The target was triphosphate tunnel metalloenzyme.

Target sequence: MGKEIERRFKLDGIPEGVDTVRFKLINQQFIVTGFEEVRVRKTVSGAIIKYNLTIKRGKGLERKETEVPITEQTYNRLVELSQHEPLEKVRYEVELENGKIAEIDRFFHDTSLVVVEVEFKTVEEAEQFKPPIWFGEEITRKSQYNSVDLWKSINGQGDQNNDIN

Starting nanobody, numbered sequentially along the chain: QVQLVESGGGLVQAGGSLRLSCAASGSIFRIYLMGWYRQAPGKQRDFLAVINDGGRTIYADSVKGRFTISRDNAKNTAYLQMNSLKVEDTAVYYCAAYIDYPGPNDYWGQGTQVTVSS

All structures and binding outcomes here were predicted by computation, and none was measured.

## Variant 1: Y59D+I99T

Scoring of Y59D+I99T placed its predicted binding above that of the starting nanobody, the first template. In CDR2, Asp59 kept the backbone hydrogen bond that Tyr59 had made to target Arg106, and its negative charge may have suited that basic neighbour. In CDR3, Ile99 had lacked a stable contact, whereas Thr99 grazed target Val44 and Ile49. Binder Ile58 gained contact with target Val90, while binder Tyr32 lost its hold on target Lys42. Neither substitution could be credited alone, and both entered the template.

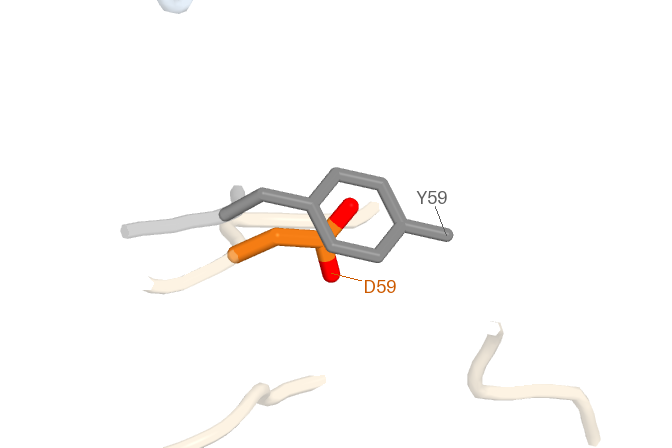
Close-up of Y59D, with the old side chain gray and the new one orange; target residues, blue in close-ups, were too distant to be drawn. The close-ups each come from a single predicted structure, whose polar contacts are dashed; the text counts only contacts that most of the models share.

## Variant 2: Y101T

The binder bearing Y101T was predicted to stick to the target about as well as the template. Tyr101 in CDR3 had only brushed target Ile49, and the smaller threonine did the same. The aromatic ring apparently contributed little at this edge of the interface, and the template stayed unchanged.

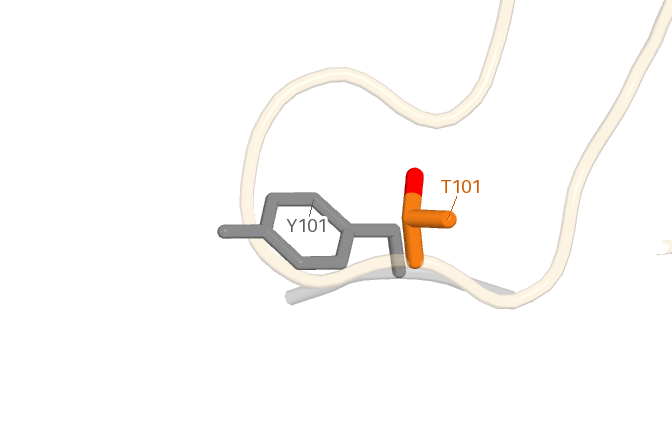
Close-up of Y101T, with no target residue near enough to be drawn.

## Variant 3: L33I

In terms of predicted binding, L33I made the nanobody inferior to the template. Leu33 in CDR1 had nestled against target Phe23, Leu25 and Phe108, but isoleucine no longer reached Phe23. The two side chains are equally large and similarly hydrophobic, so the likely difference was shape: isoleucine branches closer to the backbone. Leu33 was retained.

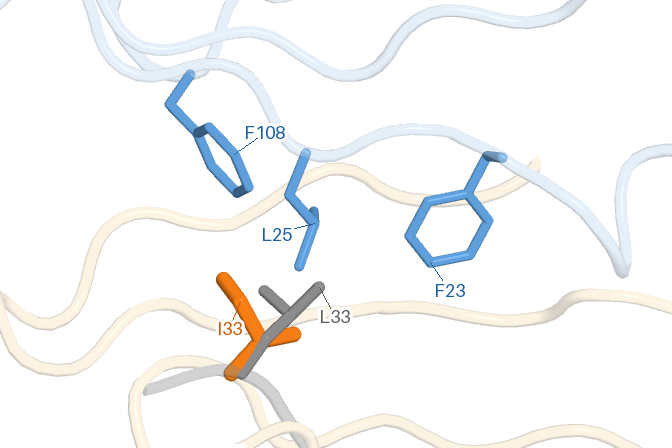
L33I beside target Phe23, Leu25 and Phe108.

## Variant 4: Y32K

Computed binding for Y32K came out above the template's. Tyr32 in CDR1 had rested against target Leu25, which lysine only skimmed, so the position's own contacts did not explain the gain. Elsewhere, binder Arg30 formed a salt bridge with target Glu72, and binder Asp100 and Asn105 settled against target Lys42 and Val44, respectively. Replacing the ring may have let the neighbouring loops sit more favorably. Y32K joined the template.

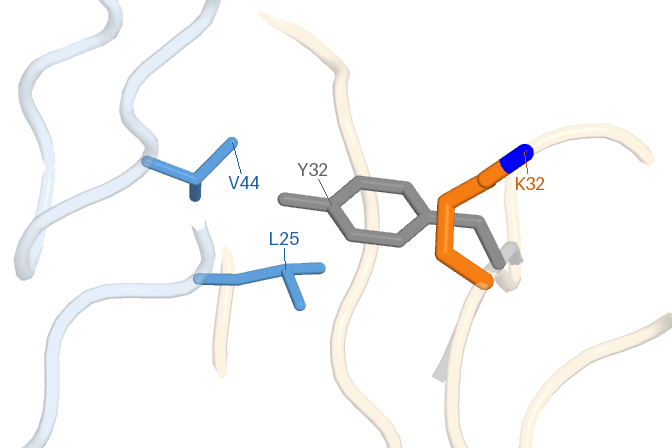
Y32K beside target Leu25 and Val44.

## Variant 5: N52K

The binder bearing N52K was expected to hold the target far less well than the template. Asn52 in CDR2 had hydrogen-bonded to target Glu88 and lain against target Phe108. Lysine kept both partners and made a salt bridge with Glu88, but binder Arg30 lost its bridge to target Glu72, and binder Leu33 parted from target Leu25. Accommodating the longer side chain probably cost more than the new charge pair returned, and Asn52 stayed.

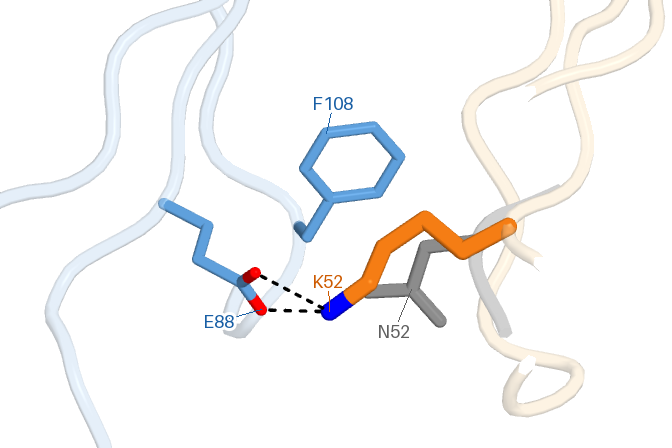
N52K with target Glu88 and Phe108.

## Variant 6: Y98N

For binding the target, Y98N presumably left the nanobody far inferior to the template. Tyr98 in CDR3 had leaned on target Phe23, a contact that a small polar amide would struggle to replace. The variant could not be placed reliably on the target, so this explanation rested on the old contact alone. The template kept Tyr98.

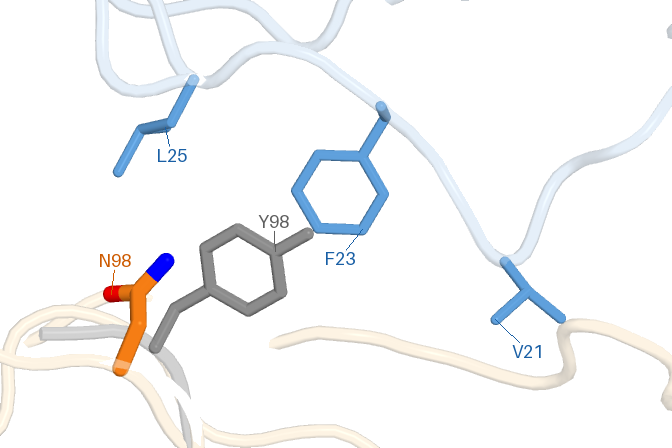
Y98N laid onto the earlier design's pose, with target Val21, Phe23 and Leu25.

## Variant 7: N52Y

Scoring of N52Y put its predicted binding far below the template's. The model settled on no dependable arrangement of the complex, leaving the new contacts unknown. A bulky ring may not have fitted where the compact Asn52 had met target Glu88 and Phe108. The substitution was dropped.

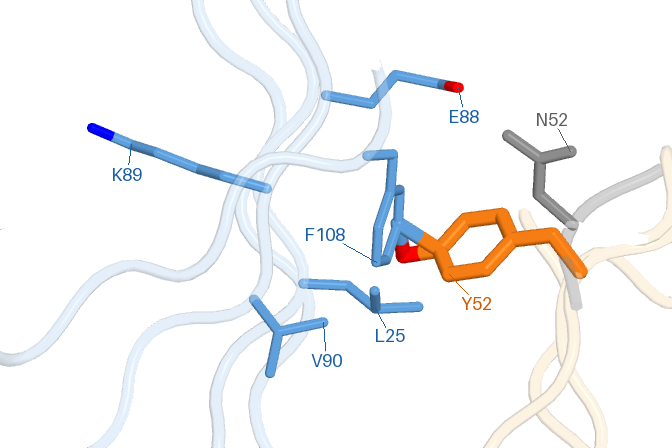
N52Y among target Leu25, Glu88, Lys89, Val90 and Phe108.

## Variant 8: D100W

With D100W, the binder was predicted to stick much more weakly than the template. Asp100 in CDR3 had formed a salt bridge with target Lys42. Tryptophan spread across target Leu25, Asn27, Lys42 and Val44 and made a backbone hydrogen bond to Lys42, but gave up the charge pair. The bridge from binder Arg30 to target Glu72 also disappeared. Broader contact seemingly could not repay these losses, and Asp100 remained.

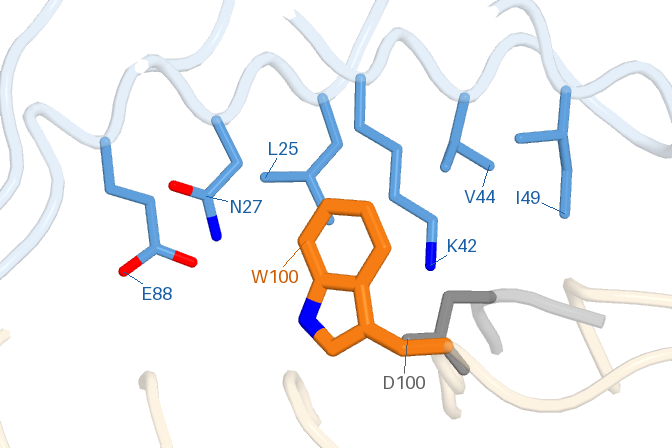
D100W with nearby target residues, including Leu25, Asn27, Lys42 and Val44.

## Variant 9: Y98F

In modelled binding, Y98F left the nanobody roughly on par with the template. Phenylalanine lay against target Phe23 as tyrosine had, although binder Asn105 lost contact with target Val44. Set beside Y98N, this suggested that the ring mattered at position 98 and the hydroxyl much less. With no clear gain, Y98F was not carried forward.

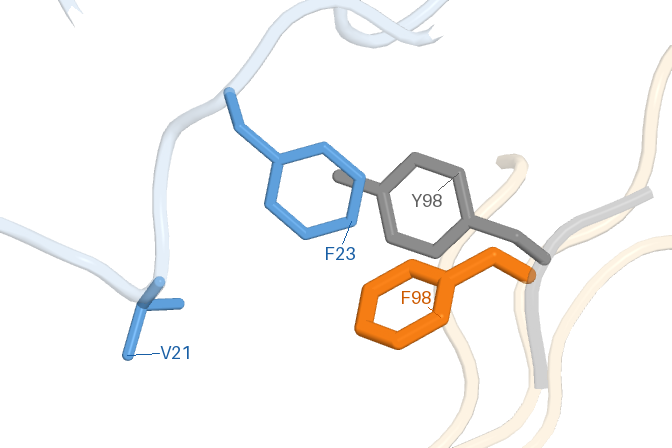
Y98F beside target Val21 and Phe23.

## Variant 10: I58P+P102S

The prediction for I58P+P102S fell far below the template. Ile58 in CDR2 had contacted target Arg106, Phe107 and Phe108, and proline lost Phe107. Binder Val50 also left target Phe108, and binder Asp59 exchanged its backbone hydrogen bond to target Arg106 for a salt bridge. In CDR3, Ser102 brushed target Ile49 just as Pro102 had. Distortion of the CDR2 backbone by proline was a plausible cause, though the pairing left this unproven. Neither substitution was kept.

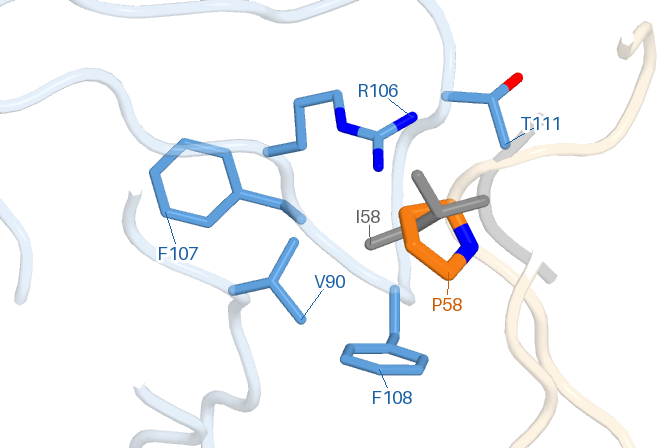
I58P with target Val90, Arg106, Phe107, Phe108 and Thr111.

## Variant 11: L33G

The binder bearing L33G was computed to grip the target far worse than the template. No trustworthy placement emerged, but glycine has no side chain to fill the space between target Phe23, Leu25 and Phe108, and it may also have loosened the backbone. Leu33 stayed in the template.

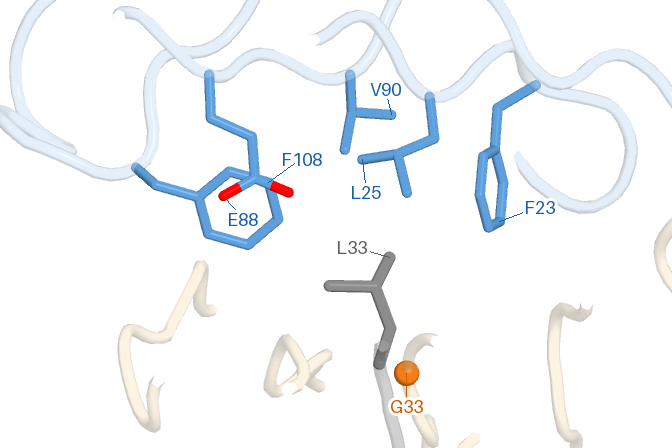
L33G with nearby target residues, including Phe23, Leu25 and Phe108.

## Variant 12: L33R+T57K

In terms of expected binding, L33R+T57K made the nanobody far inferior to the template. Its position on the target was uncertain. Arginine brought a charge to the site where Leu33 had met hydrophobic side chains, whereas Thr57 in CDR2 had only skirted target Phe108 and Thr111. Earlier results at position 33 made L33R the likelier cause, but T57K was not tested alone. Both were discarded.

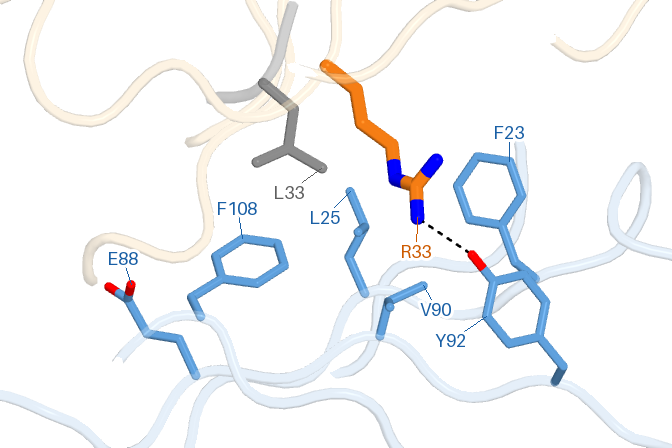
L33R with nearby target residues, including Phe23, Leu25, Glu88 and Phe108.

## Variant 13: N52G

Scoring of N52G ranked its predicted binding far beneath the template's. The complex could not be modelled with confidence, but glycine lacks the side chain with which Asn52 had engaged target Glu88 and Phe108. Since longer, bulkier and smaller replacements had all fared badly, asparagine appeared to offer a close match of size and polarity, and it was retained.

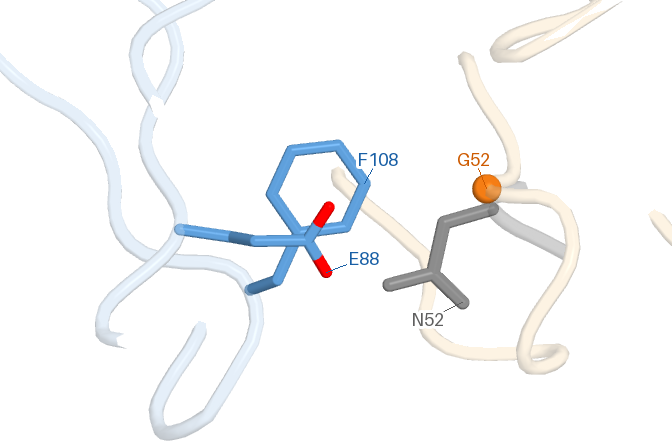
N52G beside target Glu88 and Phe108.

## Variant 14: I58W+Y101R

The binder carrying I58W+Y101R was predicted to adhere far less well than the template. Its new contacts could not be established. Tryptophan may have been too large for the space Ile58 occupied against target Arg106, Phe107 and Phe108. Binder position 101, at the fringe near target Ile49, had tolerated threonine, but that did not clear arginine of blame. The template was unchanged.

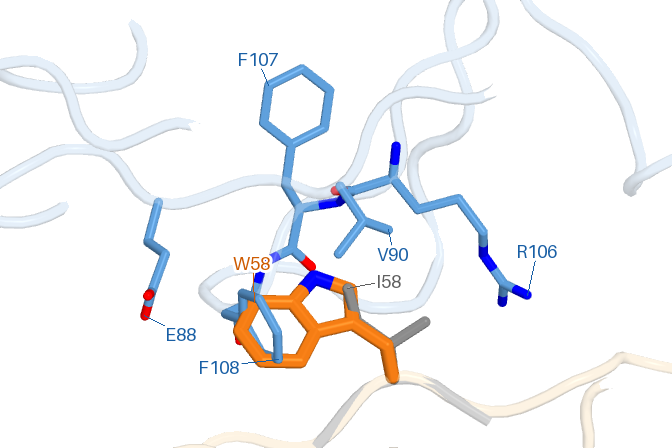
I58W laid onto the earlier design's pose, with target Glu88, Val90, Arg106, Phe107 and Phe108.

## Variant 15: G54R

For binding the target, G54R presumably made the nanobody superior to the template. Gly54 in CDR2 had made no lasting contact, while arginine reached across to lie against target Glu85 and Pro86. Binder Tyr37, in the framework, also gained packing against target Thr20. The long side chain probably helped by extending the interface onto a target loop. Its charge may have suited Glu85 as well, although it formed no salt bridge. G54R entered the template.

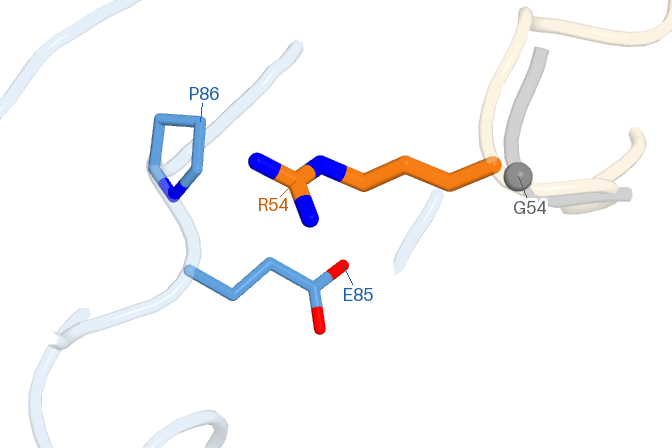
G54R beside target Glu85 and Pro86.

## Variant 16: I58E

Computed binding for I58E lay far below that of the new template. Ile58 had been tucked against target Val90, Arg106, Phe107 and Phe108, and the glutamate variant gave no reliable complex. Despite the nearby arginine, this largely nonpolar site was probably a poor place to bury a carboxylate. Ile58 was kept.

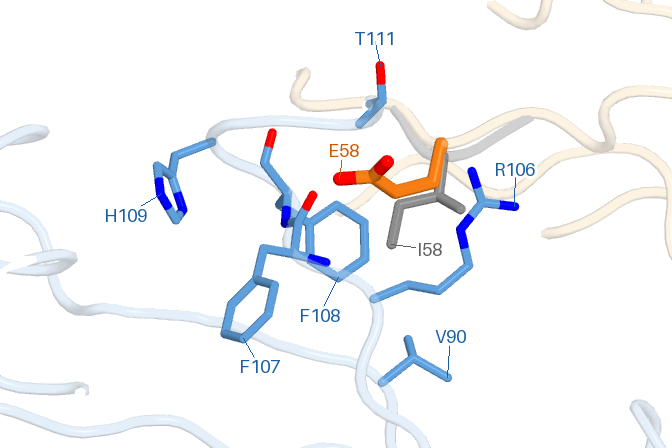
I58E laid onto the earlier design's pose, with target residues including Val90, Arg106, Phe107 and Phe108.

## Variant 17: K32E

The binder bearing K32E was expected to stick less well than the template. Where Lys32 had only grazed target Leu25, glutamate pressed against it and formed a salt bridge with target Lys42. However, it also sat near the negative charge of target Glu88. In the framework, binder Asp61 lost its salt bridge to target Arg106, and binder Tyr37 its packing against target Thr20. Repulsion and these distant losses may have outweighed the gains, and Lys32 stayed.

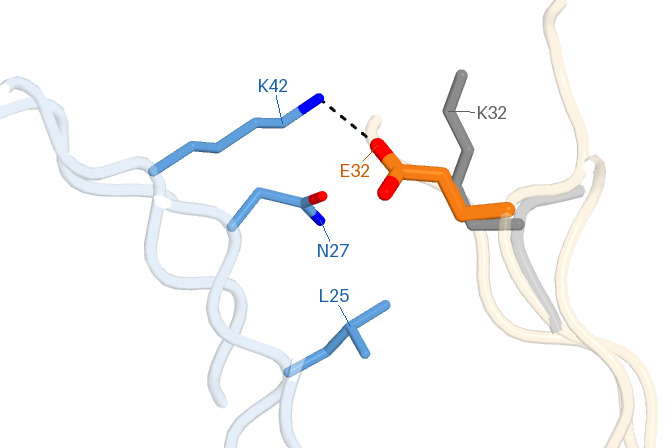
K32E with target Leu25, Asn27 and Lys42.

## Variant 18: K32E+Y98F

In predicted binding, K32E+Y98F made the nanobody far inferior to the template. Binder Glu32 again paired with target Lys42 while lying near target Glu88, and binder Phe98 still met target Phe23. Packing was lost between binder Tyr37 and target Thr20, and between binder Asn105 and target Val44. The drop exceeded that for K32E alone, although Y98F had been about neutral on an earlier template. The contacts did not fully explain this, but the hydroxyl's value may have depended on its surroundings. The pair was not adopted.

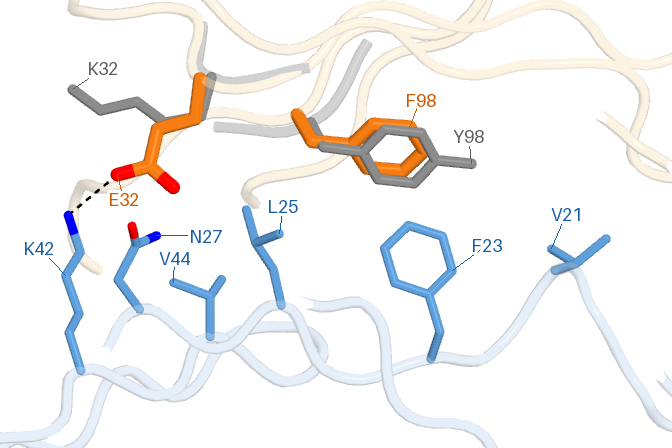
K32E+Y98F with target Val21, Phe23, Leu25, Asn27, Lys42 and Val44.

## What the predictions favored

The best design was variant 15, which carried Y32K+G54R+Y59D+I99T. It was predicted to bind far better than the starting nanobody, through a confidently modelled interface.

Final sequence: QVQLVESGGGLVQAGGSLRLSCAASGSIFRIKLMGWYRQAPGKQRDFLAVINDRGRTIDADSVKGRFTISRDNAKNTAYLQMNSLKVEDTAVYYCAAYTDYPGPNDYWGQGTQVTVSS

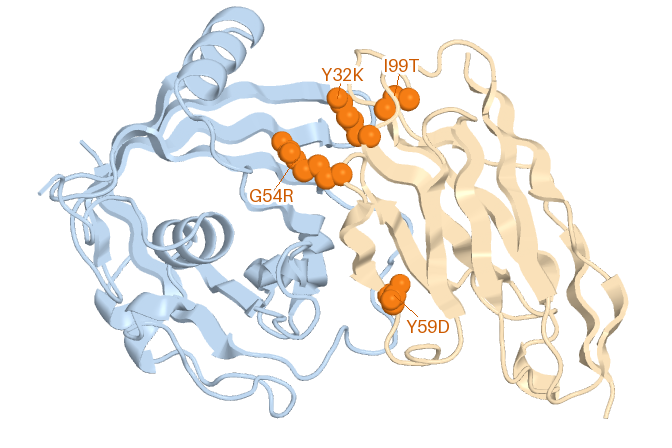
The whole final complex, with the target pale blue, the binder pale orange and the side chains that differ from the start as orange spheres.

The predictions favored a closely fitted hydrophobic centre: binder Leu33 against target Phe23, Leu25 and Phe108, binder Ile58 against target Val90 and Arg106 through Phe108, and an aromatic ring at binder position 98 against target Phe23. The binder's framework residues Tyr37, Arg45, Phe47 and Trp108 covered target Thr20 and Val21, though they were never varied.

Around this centre, the preferred binder residues were a compact Asn52 for target Glu88, an acidic Asp100 for target Lys42, and a long Arg54 along target Glu85 and Pro86. Binder Arg56 and Asp61, also never varied, supplied salt bridges to target Glu85 and Arg106. On the binder's periphery, lysine was favored over tyrosine or glutamate at position 32, Asp59 and Thr99 helped as a pair, and position 101 tolerated threonine.

The predictions argued against reshaping, removing or charging the central side chains, replacing Asn52, or trading Asp100 for bulk. A new salt bridge or a broader contact was not enough when established interactions were lost with it. Predicted binding improved when the centre was preserved and the changes came at its edges.